# Substitutions in an antibody Fv against a DUF4440 protein

The target was a bacterial protein containing a DUF4440 domain.

Target sequence: MEPCLDTDPALLDVLETLRRLEPIFHRPEQGTRREDFERMTEADFWEVGASGQRYSRNYVLGVLDARHGHIGDAFWQTSDFRCQAIAPDNYLLTYTLAQSTRTTRRATIWRRTADGWKIVYHQGTVVAAT

The binder was an antibody Fv, made of a VH and a VL chain.

Starting design: VH: QVQLQESGPGLVKPSETLSLTCTVSGFSLHNVYDHWVRQAPGKGLEWLGVINDKRRTYYNTPFTSRLTISVDTSKNQFSLKLSSVTAADTAVYYCARAVDNTFQHWGQGTLVTVSS VL: EIVLTQSPDFQSVTPKEKVTITCRASQSVYDDLHWYQQKPDQSPKLLIKHASTLQSGIPSRFSGSGSGTDFTLTINSLEAEDAATYYCQQIYSSLITFGQGTKLEIK

Backbone model:
């Protein structure tokens, strides 16, 4: 029933690079100001929250900016990374994010650009109790 | 159908340890998060902490030095110990199970009075 | 810590009235905001999850709206059985918090 989530050996360097950037927006070493988050996102970035609500880039940037760098009080642990090329310079990264009160499955579409790595899309889904 | 029930002494002396057990009956689940919440008489709900099915815990900040939450999977129970209690710890204590990140199952609550 | 501030603390209400309760978060919680009903001497009961999704078995006169910092619970055409205390809860932060509660009483 469970999928086989191997990453093509040709993508292991990409996987390692992207794994170190995730969970996106939870790593203060990558900056905590709006302009830092602008650099990490494409102009048409958007996301779906675990409840199914859709959030625009501008909304997400506003929320992150209003945090005033207040990030590091929650436990998190990532696992189950898989990276798949979906087009030239575009990658689907999937992983599991365990937090203190919930576990989610995450999907991020990453794009390699001349200005660095940027996200195009993010989606989280709460792992159901079984 | 999942049911939770708190049990333990209703009276605890100041400076001693409050100890409660929540018994979960019905279907056993994986990827569940079990919580303790309390409510002082006439007051609101106060979250205390959580334990998951892999025994990882997280506690509300004022309680980090006094609170221990544990699980006994062979008995389908999780427990709360709160040390060095005072009258301020008098409350109704609830256990709750989060499903899909919402508190869908609650015990009936048990009043614990801290008094000499 | 994310503080949830409810308004009003208390409201005396008439059956069939539309009732609105608000919850304001000290920082954005996206839609990770839930509403609970607690009747006297009872456990809390989940009403609304993720700001606006009605929990199974809850009457359709209850609805929720909002995202970010400002949230509303609405009871369209109040019933006598709705006299209770209502709490918002955020789960965006692992340090889970509740609002202080809004008590509704029947006139």
């Amino acid at each position: 029933m469970e999928p086989c989530l191997d990453t093509d050996p040709a993508l292991l360097d990409v996987l390692e690079t992207l794994r170190r950037l995730e969970p996106i927006f939870h790593r203060p070493e990558q900056g905590t100001r709006r302009e830092d988050f602008e650099r990490m996102t494409e102009a048409d970035f958007w996301e779906v929250g675990a409840s199914g609500q859709r959030y625009s880039r501008n909304y997400v940037l506003g929320v992150l900016d209003a945090r005033h760098g207040h990030i590091g009080d929650a436990f998190w642990q990532t696992s189950d990374f898989r990276c798949q090329a979906i087009a030239p310079d575009n990658y689907l990264l999937t992983y599991t994010l365990a937090q203190s009160t919930r576990t989610t499955r995450r999907a991020t579409i990453w794009r390699r650009t001349a200005d660095g790595w940027k996200i195009v899309y993010h989606q989280g889904t709460v792992v159901a109790a079984t | 159908q999942v049911q939770l029930q708190e049990s333990g002494p209703g009276l605890v002396k100041p400076s001693e340890t409050l100890s409660l057990t929540c018994t979960v009956s019905g279907f056993s689940l994986h990827n569940v998060y079990d919580h303790w919440v309390r409510q002082a008489p006439g007051k609101g709900l106060e979250w205390l902490g959580v334990i998951n099915d892999k025994r990882r815990t997280y506690y509300n900040t004022p309680f980090t030095s006094r609170l221990t939450i544990s699980v006994d999977t062979s008995k389908n129970q999780f427990s709360l110990k709160l040390s060095s209690v005072t009258a301020a710890d008098t409350a109704v204590y609830y256990c709750a199970r989060a499903v899909d990140n919402t508190f869908q199952h609650w015990g009936q609550g048990t009043l614990v009075t801290v008094s000499s | 810590e994310i503080v949830l501030t409810q308004s009003p603390d208390f409201q005396s209400v008439t059956p069939k009235e539309k009732v609105t309760i608000t919850c304001r978060a000290s920082q954005s919680v996206y839609d990770d905001l839930h509403w609970y009903q607690q009747k006297p001497d009872q456990s809390p009961k989940l009403l609304i999850k993720h700001a606006s999704t009605l929990q199974s078995g809850i009457p359709s006169r209850f609805s929720g709206s909002g995202s970010g910092t400002d949230f509303t619970l609405t009871i369209n055409s109040l019933e006598a059985e709705d006299a209770a205390t209502y709490y918002c809860q955020q789960i965006y932060s692992s340090l889970i918090t509740f609002g202080q509660g809004t008590k509704l009483e029947i006139k």

Residues are numbered sequentially along each chain, not by an antibody scheme. The site on the target included a loop and strand running from Q99 to T103, the C-terminal stretch from V126 to T130, and a patch where E47, S51, Q53 and Y55 adjoined a helix bearing Y59, V63 and R67. All structures and outcomes here were computed, and none was verified by experiment.

## VH D to W at position 100

The mutant with D to W at position 100 of VH showed lower predicted binding than the starting design, which served as the first running best. This CDR-H3 aspartate had only grazed target A128 and A129. The mutant could not be placed reliably on the target, so contacts did not explain the loss.

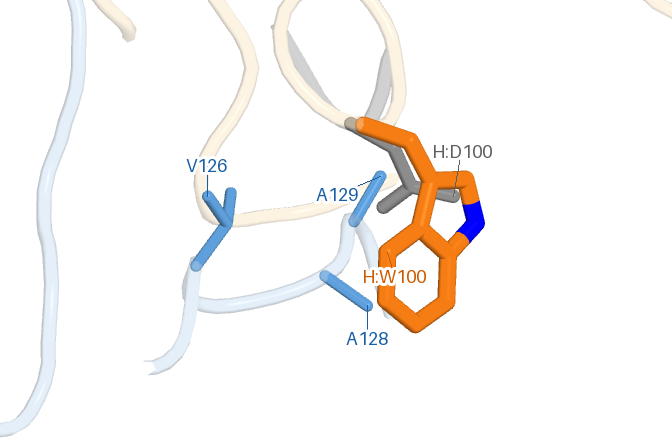
VH D to W at position 100, with the old side chain gray, the new one orange, and target V126, A128 and A129 blue. Throughout, dashed lines are the polar contacts of just the one model drawn; the description keeps to bonds found in a majority of the models.

## VH V to Q at position 50

Consider V to Q at position 50 of VH, in CDR-H2. It was predicted to hurt binding severely. Valine had lightly brushed target S100 and T101, and glutamine gave no dependable model of the complex. A longer, polar side chain may have fitted poorly beside this loop.

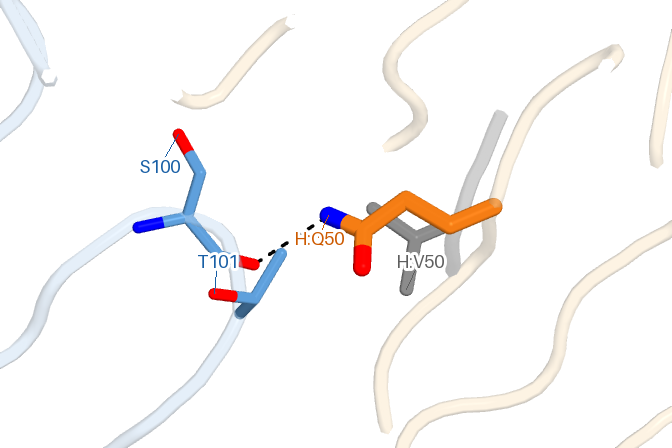
VH V to Q at position 50, beside target S100 and T101.

## VH Y to H at position 33

When Y to H at position 33 of VH was introduced, the modelled complex was weaker. This CDR-H1 tyrosine had lain against target S100, T101 and R102 and hydrogen bonded to T103. The mutant's placement was uncertain, but histidine's smaller, more polar ring probably covered that surface less well.

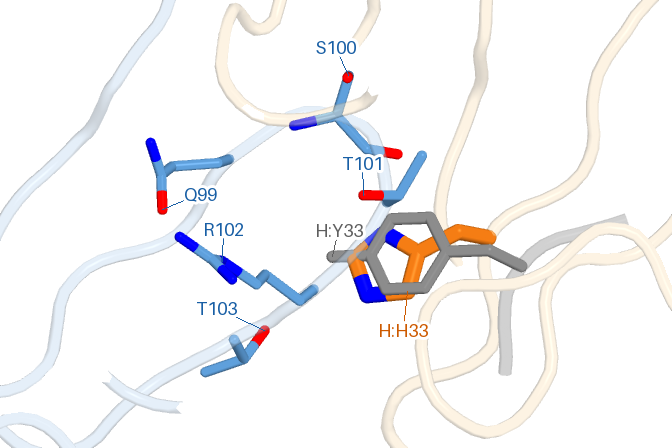
VH Y to H at position 33, with target Q99 through T103.

## VL S to Y at position 94

With S to Y at position 94 of VL, predicted binding was impaired. The serine, in CDR-L3, had scarcely reached target S100 and T101. No reliable arrangement emerged for tyrosine, whose ring may have been too bulky there.

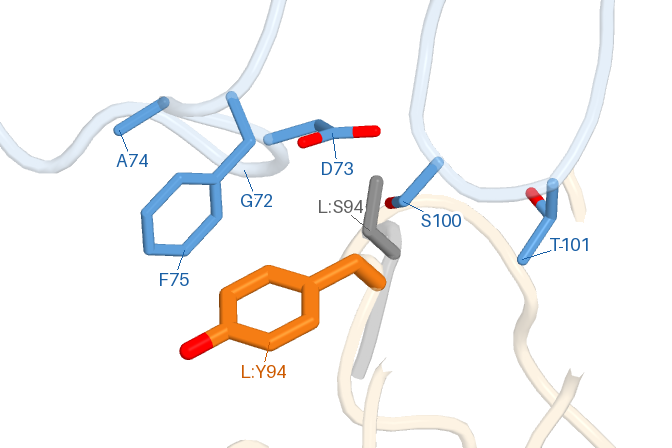
VL S to Y at position 94, near target G72 through F75, S100 and T101.

## VH V to N at position 50

The substitution V to N at position 50 of VH was expected to weaken binding. Valine's marginal contact with target S100 and T101 gave way to an ill-defined complex. Asparagine is close to valine in size, which suggested that polarity or the loss of branching carried a cost of its own.

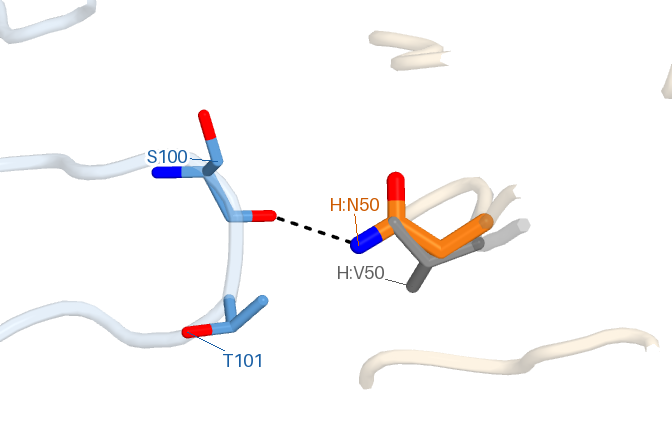
VH V to N at position 50, beside target S100 and T101.

## VH V to Y at position 50

For V to Y at position 50 of VH, computed affinity declined sharply. Again, no trustworthy complex was obtained. Tyrosine and glutamine both cost more than asparagine, suggesting limited room. Since valine hardly met the target, it may instead have supported the binder's own loops. The starting design remained the running best.

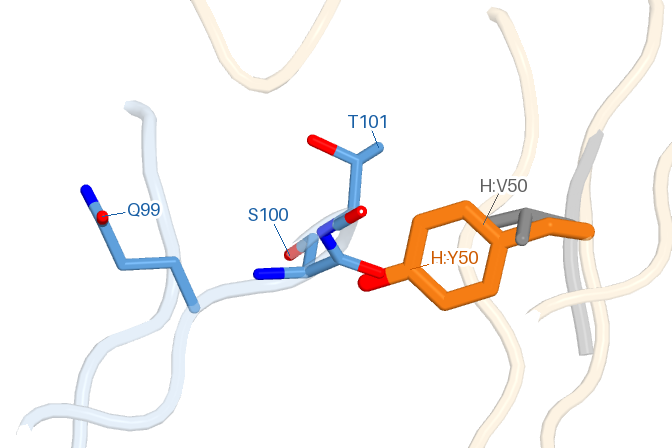
VH V to Y at position 50, laid onto the earlier design's pose, with target Q99, S100 and T101.

## VH N to I at position 101

The mutant with N to I at position 101 of VH showed improved predicted binding. The CDR-H3 asparagine had rested against target R102. Isoleucine kept that contact and also reached target V126, while VH Y33 gained a hydrogen bond to the R102 backbone. A hydrophobic side chain plausibly suited both the valine and the aliphatic stem of the arginine. This mutant became the running best.

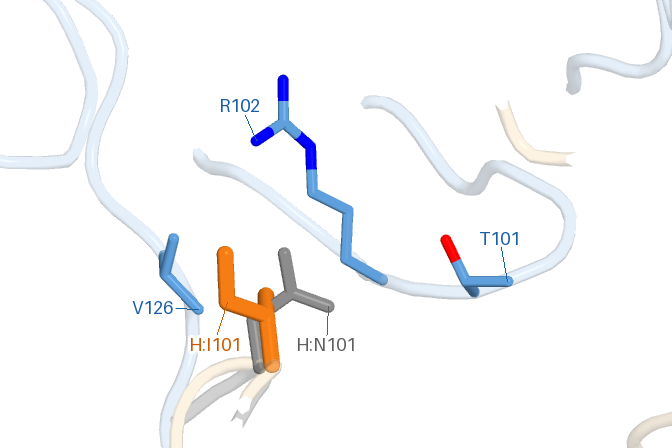
VH N to I at position 101, with target T101, R102 and V126.

## VL S to A at position 28 and S to D at position 94

Next came S to A at position 28 and S to D at position 94, both in VL. Together they were predicted to help binding. In the running best, S28 of CDR-L1 had touched target V63 and hydrogen bonded to Y59; alanine kept only the V63 contact. VL S94 had leaned on target D73, whereas aspartate met A74, S100 and T101, hydrogen bonding to both the backbone and the side chains of S100 and T101.

Elsewhere, VL Y30 gained a hydrogen bond to target E47, VH Y33 lost its bond to the R102 backbone, and VH Y58 parted from target D73. A short carboxylate is well suited to a loop's amides and hydroxyls, but neither substitution was tested alone, so the credit could not be divided. Both were carried forward.

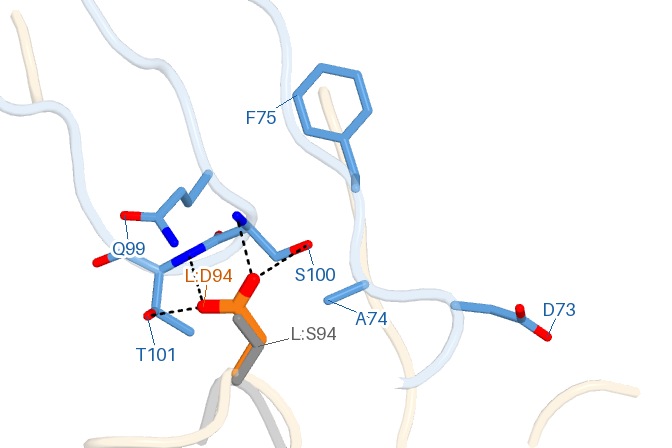
VL S to D at position 94, with target D73 through F75 and Q99 through T101.

## VH N to T at position 31

When N to T at position 31 of VH was introduced, the modelled complex was much weaker. This CDR-H1 asparagine had touched target V127 and hydrogen bonded to the A128 backbone. Threonine contacted V127 and T103 but lacked that bond.

Although VH Y33 gained bonds to the backbone of target Q99 and R102, VH L29 lost its backbone pairing with T130, and VL D94 lost its bonds to the backbone of S100 and T101. The branched side chain may have shifted CDR-H1 and unsettled the wider interface. Asparagine was retained.

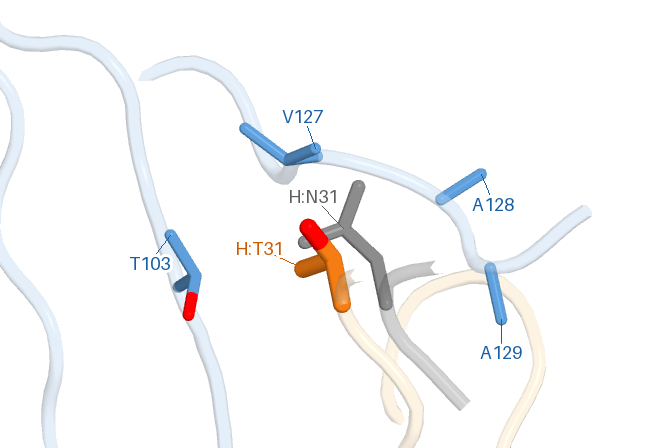
VH N to T at position 31, with target T103, V127, A128 and A129.

## VH Y to F at position 33

With Y to F at position 33 of VH, predicted binding was improved. Phenylalanine gave up the hydrogen bond to target T103 but still covered S100, T101 and R102. The backbone of VL I91 gained a bond to target R102, while VH N31 lost its bond to A128 and VL D31 its contact with Q53.

Taken with the histidine result, this suggested that a large hydrophobic ring mattered more than hydrogen bonding here. An interface hydroxyl does not always repay the cost of leaving water. This mutant became the running best.

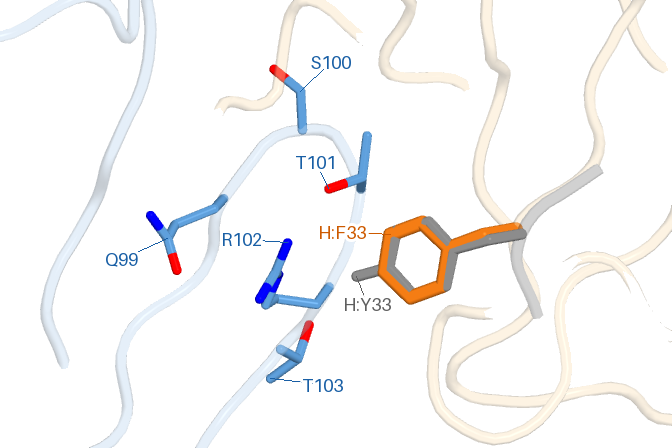
VH Y to F at position 33, with target Q99 through T103.

## VH I to L at position 101 and VL D to P at position 31

Combining I to L at position 101 of VH with D to P at position 31 of VL was expected to weaken binding greatly. The isoleucine had contacted target R102 and V126. The CDR-L1 aspartate had hydrogen bonded to target S51 and Y55, also engaging Y55 through a backbone bond.

The mutant had no convincing placement. Proline lacks both a carboxylate and a backbone amide hydrogen, and leucine branches differently from isoleucine, so either could have been responsible. Neither was kept.

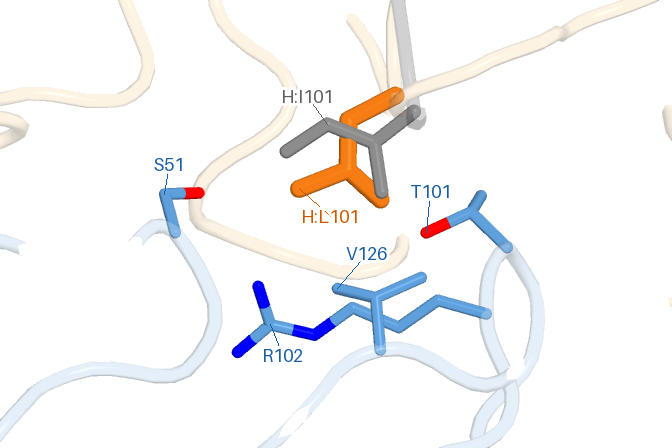
VH I to L at position 101, with target S51, T101, R102 and V126.

## VH F to S at position 33 and VL Y to T at position 30

Consider F to S at position 33 of VH together with Y to T at position 30 of VL. The pair was predicted to hurt binding severely. The phenylalanine had covered target S100 through R102, and the CDR-L1 tyrosine had nestled among target Y55, Y59 and V63 while bonding to E47. The new contacts could not be established. Removing either ring might have left a gap, and neither substitution was carried forward.

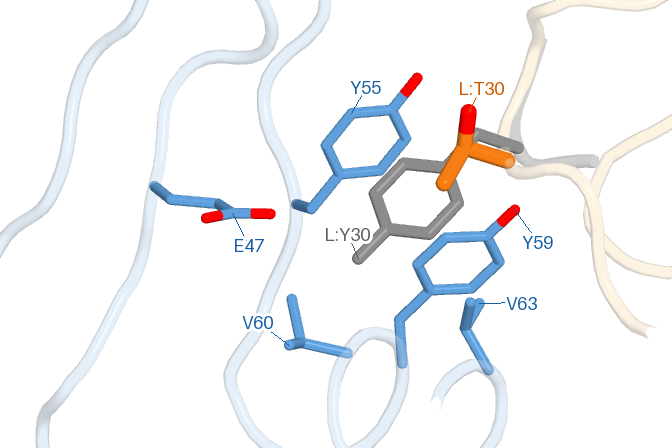
VL Y to T at position 30, with target E47, Y55, Y59, V60 and V63.

## VH I to Q at position 101

For I to Q at position 101 of VH, computed affinity fell steeply. Glutamine stayed against target R102 and added a hydrogen bond to it, but no longer reached V126. Contacts also formed elsewhere, from VH N31, V50 and N52 to target A128, S100 and Q99, respectively. However, VH L29 lost its pairing with target T130, VH R56 its contact with F75, and VL D31 a bond to Y55.

Like asparagine, glutamine fared worse than isoleucine, suggesting that hydrophobic contact outweighed added polar bonds here. Isoleucine stayed.

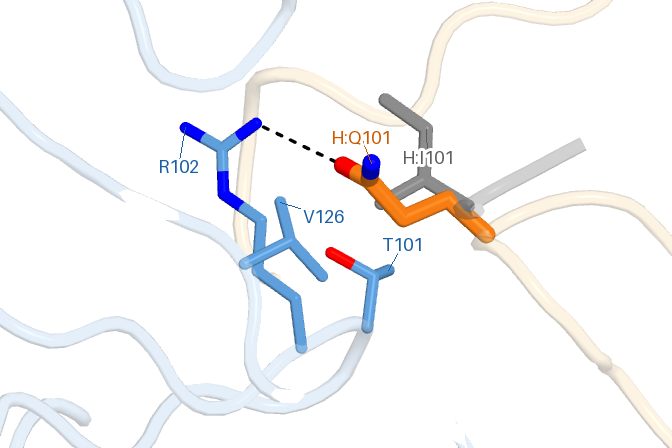
VH I to Q at position 101, with target T101, R102 and V126.

## VH V to I at position 32 and F to M at position 33

The mutant with V to I at position 32 and F to M at position 33, both in VH, showed greatly reduced predicted binding. The valine had only skimmed target A129, while the phenylalanine had lain across S100 through R102. The mutant's binding geometry was unresolved. Flexible methionine may have replaced the flat ring poorly, or isoleucine may have crowded CDR-H1. The running best was unchanged.

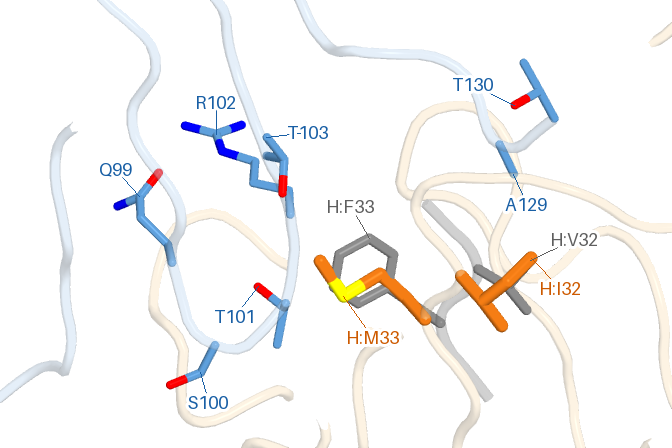
VH V to I at position 32 and F to M at position 33, with target Q99 through T103, A129 and T130.

## VL D to E at position 32

Consider D to E at position 32 of VL, in CDR-L1. It was predicted to help binding. Both aspartate and glutamate formed a salt bridge with target R102, so the contacts alone did not explain the gain. The extra methylene may have let the charges meet with less strain. The substitution was kept.

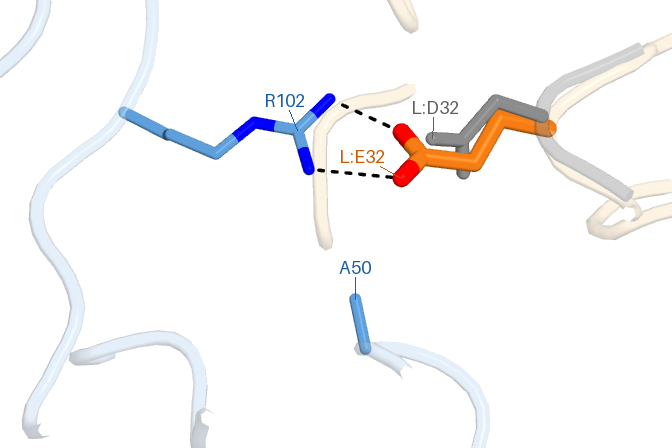
VL D to E at position 32, with target A50 and R102.

## What the predictions favored

The best design overall carried Y to F at position 33 and N to I at position 101 in VH, with S to A at position 28, D to E at position 32 and S to D at position 94 in VL. Its predicted binding was far better than that of the starting design, and its interface was modelled with confidence.

Final design: VH: QVQLQESGPGLVKPSETLSLTCTVSGFSLHNVFDHWVRQAPGKGLEWLGVINDKRRTYYNTPFTSRLTISVDTSKNQFSLKLSSVTAADTAVYYCARAVDITFQHWGQGTLVTVSS VL: EIVLTQSPDFQSVTPKEKVTITCRASQAVYDELHWYQQKPDQSPKLLIKHASTLQSGIPSRFSGSGSGTDFTLTINSLEAEDAATYYCQQIYSDLITFGQGTKLEIK

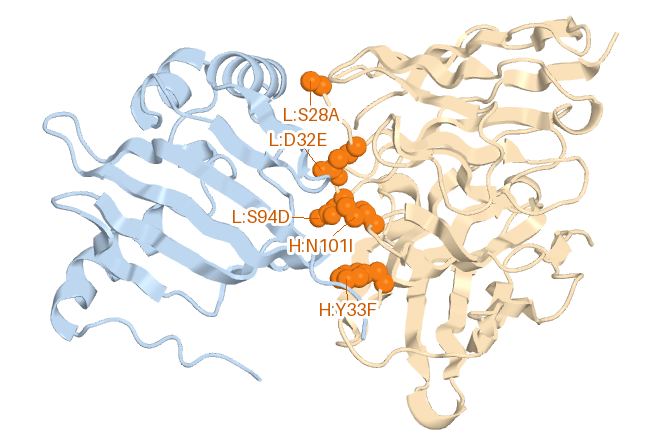
The whole final complex, with the target pale blue, the binder pale orange, and side chains that differ from the start as orange spheres.

The predictions favored a binder that surrounded target R102 and the loop before it. That meant a nonpolar aromatic ring at VH 33, an isoleucine at VH 101 that also reached target V126, and glutamate over aspartate for the salt bridge from VL 32. Aspartate at VL 94 engaged target S100 and T101, though its benefit was seen only alongside alanine at VL 28. On the flanks, VH L29, H30 and N31 held the target's C-terminus, while aromatic VL Y30 and acidic VL D31 held the patch around target Y55.

The predictions argued against polar or bulky replacements for VH V50, amides at VH 101, threonine at VH 31, histidine at VH 33, and large aromatics at VH 100 or VL 94. Paired substitutions also cautioned, less directly, against losing the rings at VH 33 and VL 30 or placing proline at VL 31.